Mutating a minibinder against NusG

The target was the bacterial transcription termination/antitermination protein NusG: MSNSSSVTGPQWYAVHTLSNQEQKAKRYLDKFIPVEEMEDYVFEILMPTETVTEVKSGKKKTITRKFYPGYVFVKMRLYDDDGNLLQKPWYFVREAQGVINFVGGDRPSPLKKAEIDRILQQVEDADGKEKPKIEYELGEMVKVNDGPFMNLVGKIEEIDPEKGKLKVSVSIFGRYTPVELEYWQVQRTEES

The starting minibinder was: DELEAMARQAVYYARRGARRDGSKLYLRQGAQFLRILIEEYPDSPRLAEMRSLAEEFEREAAQ

Structure prediction before any mutation:
Amino acid sequence: MSNSSSVTGPQWYAVHTLSNQEQKAKRYLDKFIPVEEMEDYVFEILMPTETVTEVKSGKKKTITRKFYPGYVFVKMRLYDDDGNLLQKPWYFVREAQGVINFVGGDRPSPLKKAEIDRILQQVEDADGKEKPKIEYELGEMVKVNDGPFMNLVGKIEEIDPEKGKLKVSVSIFGRYTPVELEYWQVQRTEES
Amino acid sequence: DELEAMARQAVYYARRGARRDGSKLYLRQGAQFLRILIEEYPDSPRLAEMRSLAEEFEREAAQ
């Protein structure tokens, strides 16, 4: 058995999730990579989406649409130099909340370069379009739902709606620190 | 401990940003978080490491 014996660096793998559990699975994995010391094995979790503005009954509404419902993609090391499955990172991903299994089960195959390039291009093209506008207001309280400041709360101090950027005074260690965030990294504490 | 977990999270996002989309956002945010940790934990034996990583991410974000 010589499958994947030359695949010692990170590769992309498809992971099948429960319906509508893709974001939960991504959040779980992102949160627990450092906790489970998986930084040398699991490098990126991708849930390809686009954000679109929808108008219903005269009101603008922002929605997120998944390019690949039921899947997330993981950049990770999964095999050693001899082609043996690395049990620790494999188990870490498989046991995550919302994850059913790797596509390919006990011997997942990496996505081909063309496949992952197409997926990444879809995400980049969605970001390259005029971004949906979300109206935030100065002084509004938000929770950070992505990035190094995840789970912290803060108050919006500055808004750049043209670039979709916010300056949020985030509460950390009993004081407020201004942090530059993008609209997609926060959520309203009242509507979440 | 908590310092180690927080530092690993900041590094994870910074490196993810550098690799995935070339985004400067995660690099800047990761570096900023490490700078906050350096200020809050002046007695940490990991200060030199955290400072070096923050400088690396800041350089990469500045290009």

All structures and binding effects described here were computed, and none has been tested by experiment.

The first mutant carried R8W and R16V, and its predicted engagement of the target was about unchanged. Neither binder position had a steady contact before or after, although the binder shifted on NusG. The starting design remained the parent sequence.

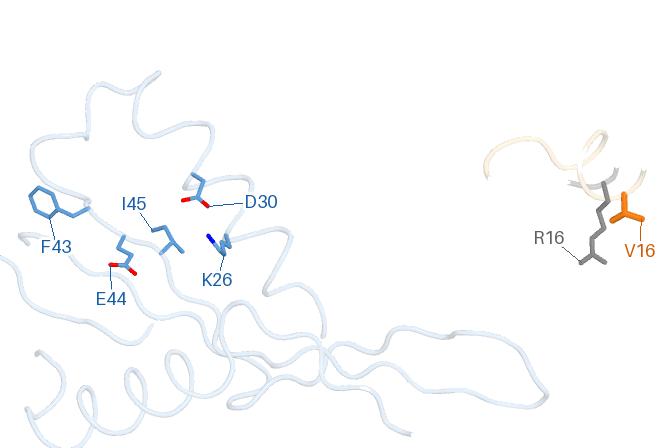
R16V near target D30, F43 and E44, with the old side chain in gray, the new one in orange and target residues in blue. These views use one predicted model apiece and draw its polar contacts as dashes; a bond that most other predictions lack is treated as absent in the text.

For L25T with F33M, the prediction was a gain of affinity. On the binder's second helix, T25 kept leucine's packing against target E182 and added a hydrogen bond, plausibly a better match for an acidic neighbor. M33 stayed on target F149 but left I172. This mutant became the parent sequence.

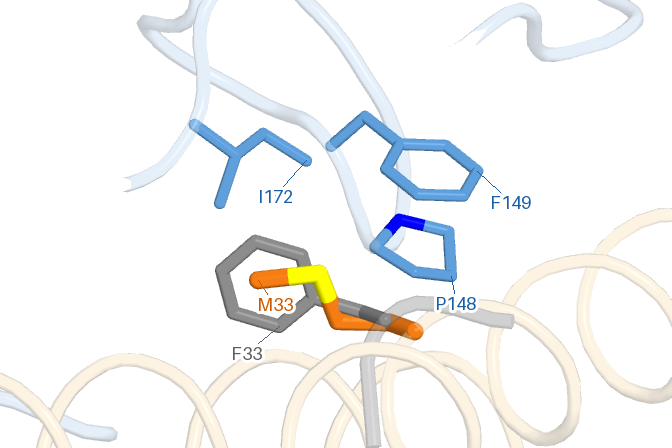
F33M beside target P148, F149 and I172.

R28M with Q29M was strongly unfavorable for modeled binding. Binder Q29 had hydrogen-bonded to target Q185 and the E180 backbone while resting on P148 and F149. Methionine kept the packing but could not supply those bonds. M28 removed a like-charge encounter with target K165, but also a salt bridge to E180, so either mutation could have contributed.

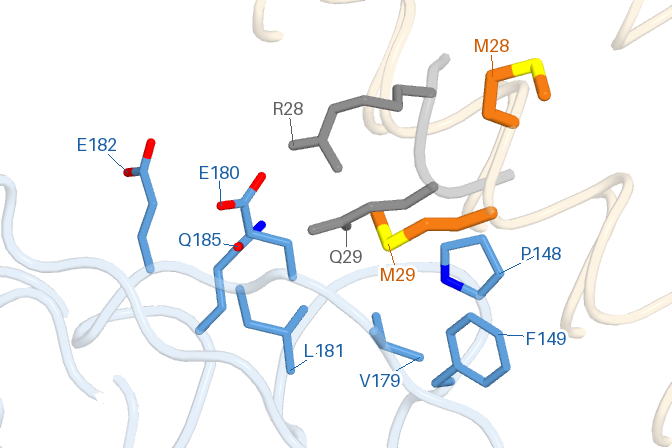
Q29M and R28M near target F149, E180 and Q185.

The outcome of Y13I with G17Y was a loss of predicted binding. On the binder's first helix, Y13 had covered target G147, P148 and M150, whereas isoleucine reached only P148. Y17 picked up G147 and P148, but the pose shifted and binder R8 lost its contacts with target P34, E37 and E39.

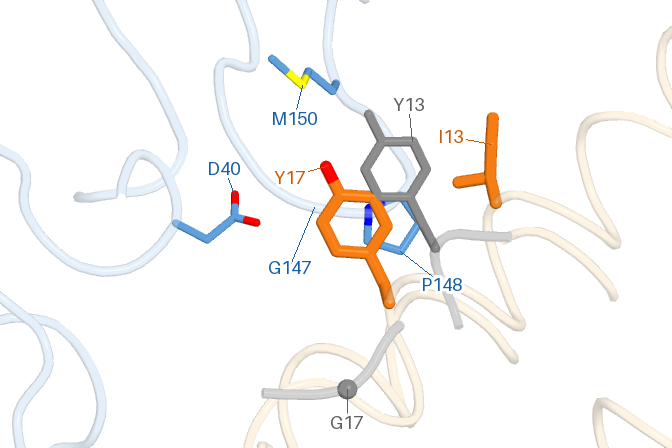
Y13I and G17Y near target G147, P148 and M150, with the old binder laid onto the new pose.

For A5L with E40L, the prediction was essentially no change in affinity. Binder L5 packed against target P34 and V35, where alanine had only grazed P34. L40 gave up a salt bridge to target R175 while still packing there. Gain and loss may have canceled, and neither mutation was kept.

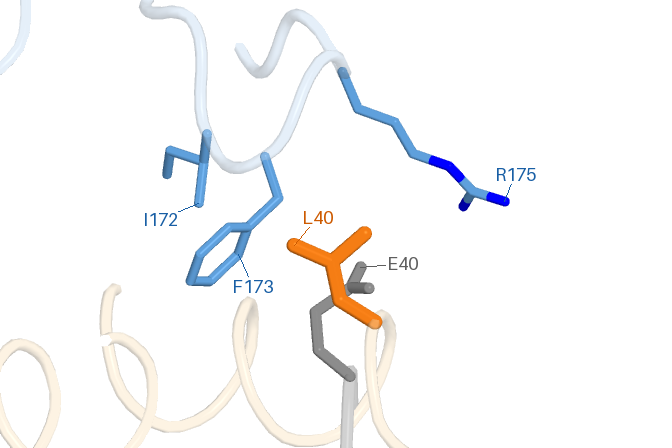
E40L beside target I172, F173 and R175.

Y13F with G30S was favorable for predicted binding and became the parent sequence. Binder F13 kept an aromatic ring over target G147 and P148, exchanging M150 for D30. S30 rested against target P148, which glycine had hardly reached. A snugger fit around this loop may explain the gain, though neither mutation was tried alone.

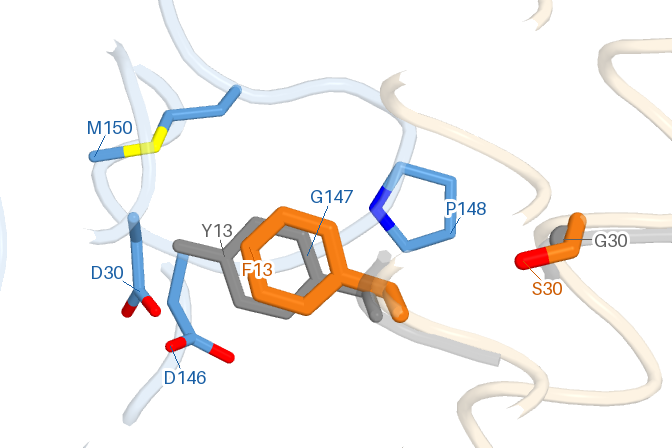
Y13F and G30S near target D30, G147 and P148.

The outcome of S30V with M33W was a large loss of predicted binding. Binder S30 had sat against target P148, and M33 against F149 and I172. The mutant could not be placed reliably on NusG, so crowding by the larger side chains is only a guess.

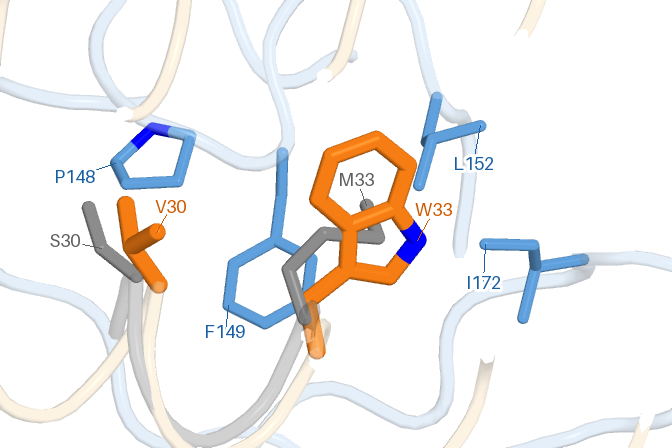
M33W and S30V near target P148, F149 and I172, with the mutant laid onto the earlier pose.

For D21N with Y41F, the computed affinity stayed about level. Binder loop position 21 had no steady contact either way, and F41 leaned on target F173 as tyrosine had, suggesting that the hydroxyl was dispensable. The parent sequence was retained.

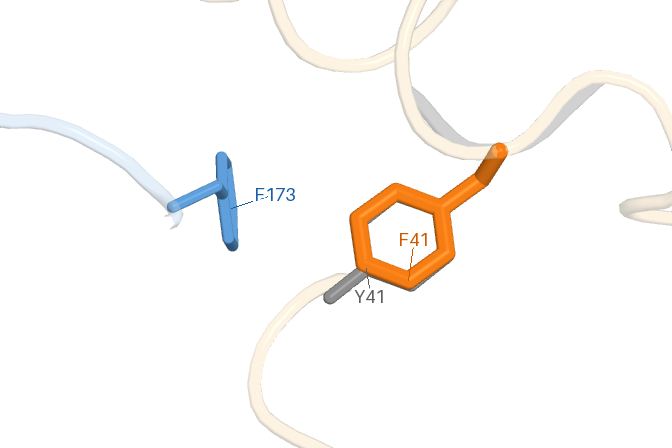
Y41F beside target F173, with the old binder laid onto the new pose.

Together, R8E, Q29F, L37K and E40L were strongly unfavorable for predicted binding. The binder lost its salt bridges from R8 to target E39 and from E40 to target R175, along with the Q29 hydrogen bonds. It adopted a different pose, with F29 against target A14, Y68, Y71 and F73, and no single mutation could be blamed.

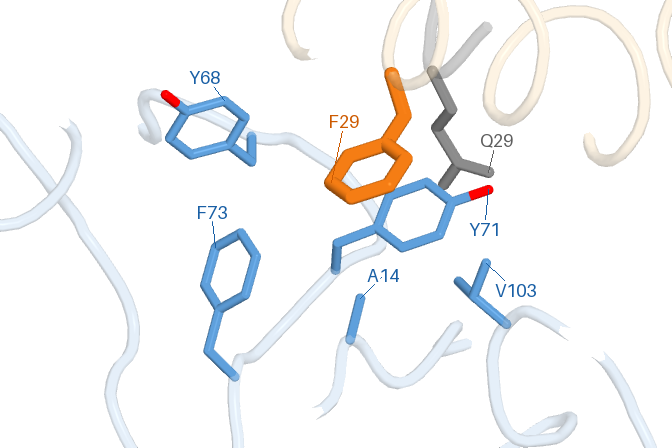
Q29F near target A14, Y68, Y71 and F73, with the old binder laid onto the new pose.

The outcome of R8F, F13L, Q32D and I36F was a steep drop in modeled binding. Binder F8 kept none of arginine's contacts, and L13 no longer reached target D30. The shorter D32 lost glutamine's hydrogen bond to the target P178 backbone, while F36 lost touch with target F173. Both contacting helices were affected, and the pose shifted.

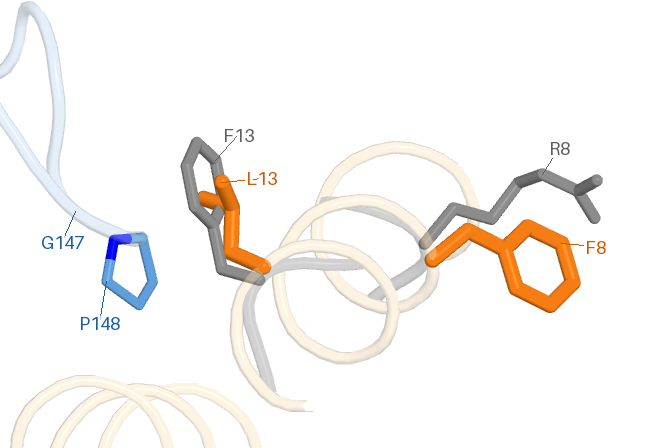
F13L and R8F with target G147 and P148, with the old binder laid onto the new pose.

For R8A with Q29D, the prediction was a large loss of affinity. Binder A8 offered neither the salt bridge to target E39 nor the hydrogen bond to the P34 backbone. D29 still sat on target P148 and F149 but lost the bonds to E180 and Q185, probably because aspartate is shorter and lacks glutamine's amide donor.

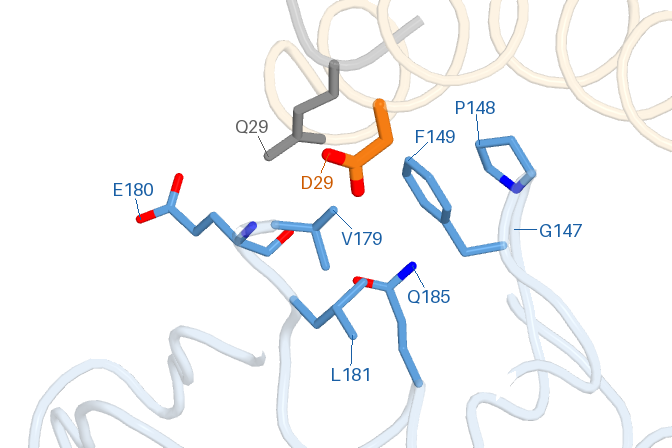
Q29D among target P148, F149, E180 and Q185.

Q9M with R16L was unfavorable for computed binding. Binder M9 replaced a hydrogen bond to the target P148 backbone with simple packing, and L16 lost arginine's contact with target E44. Binder R8 also let go of target E37 and E39, so part of the cost may have been indirect.

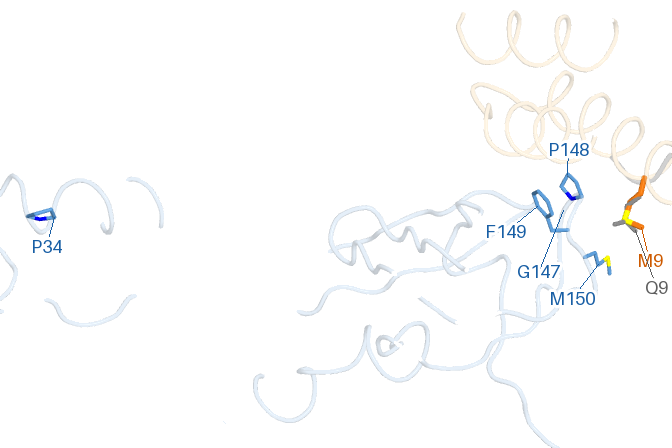
Q9M near target P34, P148 and M150.

The outcome of R19P with Q29R was a large loss of predicted engagement. Binder P19 removed a positive charge near target K75 and only brushed W184. R29 packed against target P148, F149 and V179 without glutamine's hydrogen bonds. Since arginine has donors to spare, this site seemed to require the right reach and geometry too.

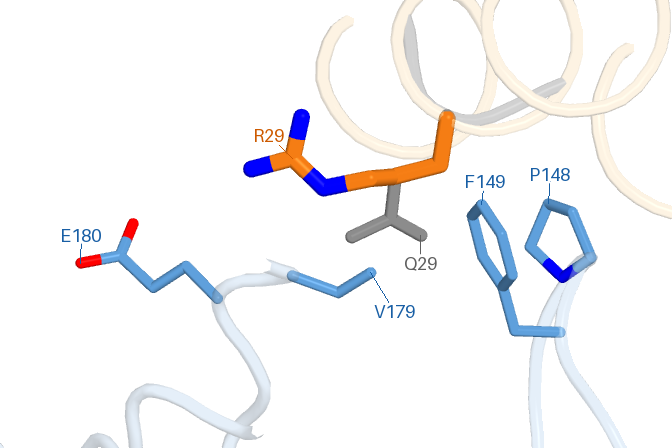
Q29R near target F149, V179 and E180, with the old binder laid onto the new pose.

For A10I with F13I, the prediction was much lower affinity. Binder I10 made no steady contact, and I13 held only target P148, where phenylalanine had also covered D30 and G147. As with Y13I, a branched side chain appeared to be a poor substitute for a flat ring.

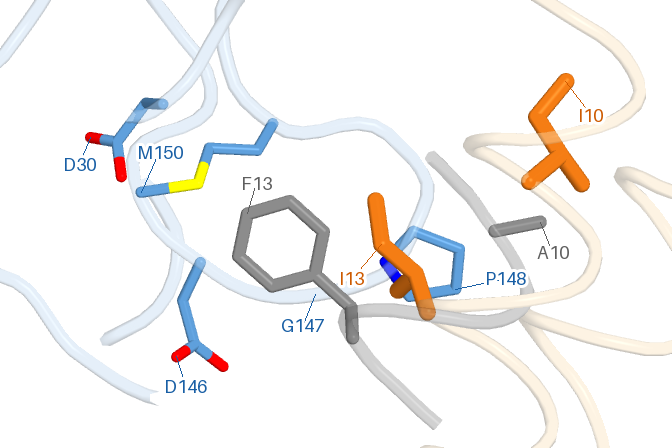
F13I and A10I near target D30, G147 and P148.

The combination of A5R, R16Q, D21N and E60L was favorable for predicted binding and became the parent sequence. Binder R5 gained packing against target P34 and V35, and nearby R8 added a salt bridge to target E37. Binder Q16 stayed on target E44, N21 just skimmed target D127, and L60 made no steady contact. The contacts around R5 and R8 offer a plausible explanation, but no mutation was isolated.

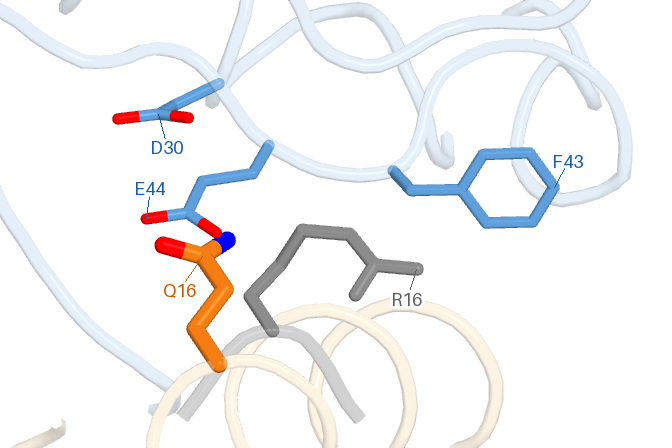
R16Q near target D30, F43 and E44.

The outcome of M6F, Q9M, Y12G and Q16M was a large fall in modeled binding. Binder Y12 had hydrogen-bonded to target D30 and packed against I33 and F43, and glycine replaced none of this. M9 and M16 made no steady contacts, while F6 kept target F173 but lost I172. Much of the first helix's grip disappeared as the pose shifted.

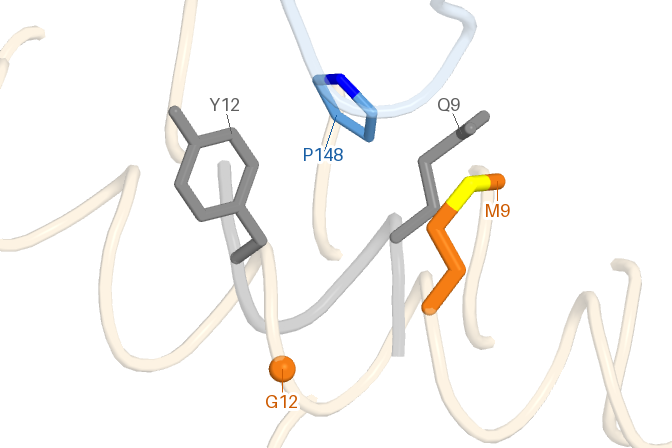
Y12G and Q9M with target P148, with the old binder laid onto the new pose.

For T25L with Y41F, the prediction was a loss of affinity. Binder L25 packed against target E182 without threonine's hydrogen bond, while F41 stayed on target F173. Because Y41F had been tolerated alongside D21N, T25L was the likelier cause.

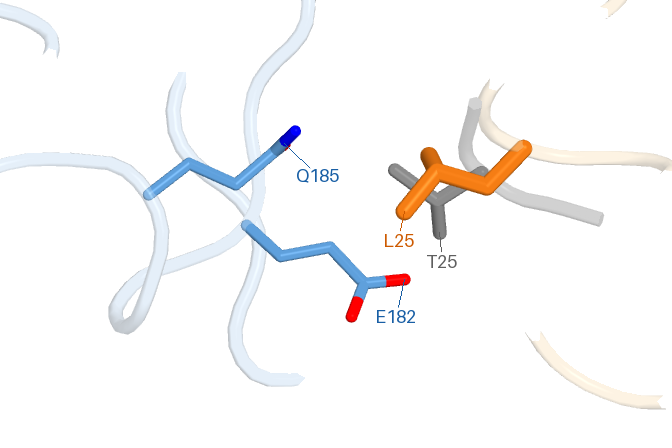
T25L beside target E182 and Q185.

The best design carried A5R, Y13F, R16Q, D21N, L25T, G30S, F33M and E60L, and was predicted to bind far better than the start, with a confidently modeled interface: DELERMARQAVYFARQGARRNGSKTYLRQSAQMLRILIEEYPDSPRLAEMRSLAEEFERLAAQ

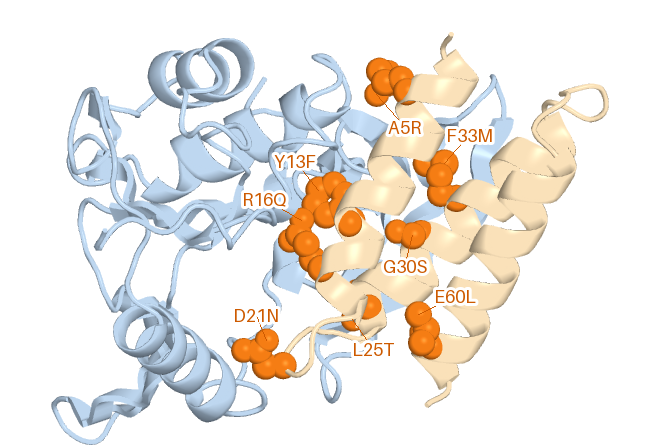
The final complex, with the target in pale blue, the binder in pale orange and side chains that differ from the start as orange spheres.

The predictions favor a binder that surrounds NusG's P148 and F149 with two helices and secures that packing with well-placed hydrogen bonds. On the second helix, they favor glutamine at 29 to reach target E180 and Q185, threonine at 25 for target E182, and glutamine at 32 for the target P178 backbone. A small serine at 30 and a flexible methionine at 33 fit alongside. Binder M6, I36, L37 and a ring at 41 provide hydrophobic cover for target F173.

On the first helix, they favor an aromatic ring at 13 over target G147 and P148, glutamine at 9 for the P148 backbone, and tyrosine at 12 against target D30, I33 and F43. Arginines at 5 and 8 suit the target stretch from P34 to E39, although R8 could be replaced in the starting design, where it had no steady contact.

The predictions argue against trading hydrogen bonds for hydrophobic packing, putting an aliphatic side chain at 13, or enlarging 30 and 33 together. These preferences are inferences from mutations made in groups, but the most consistent warning concerns binder Q29: every mutant that replaced it was predicted to bind far worse.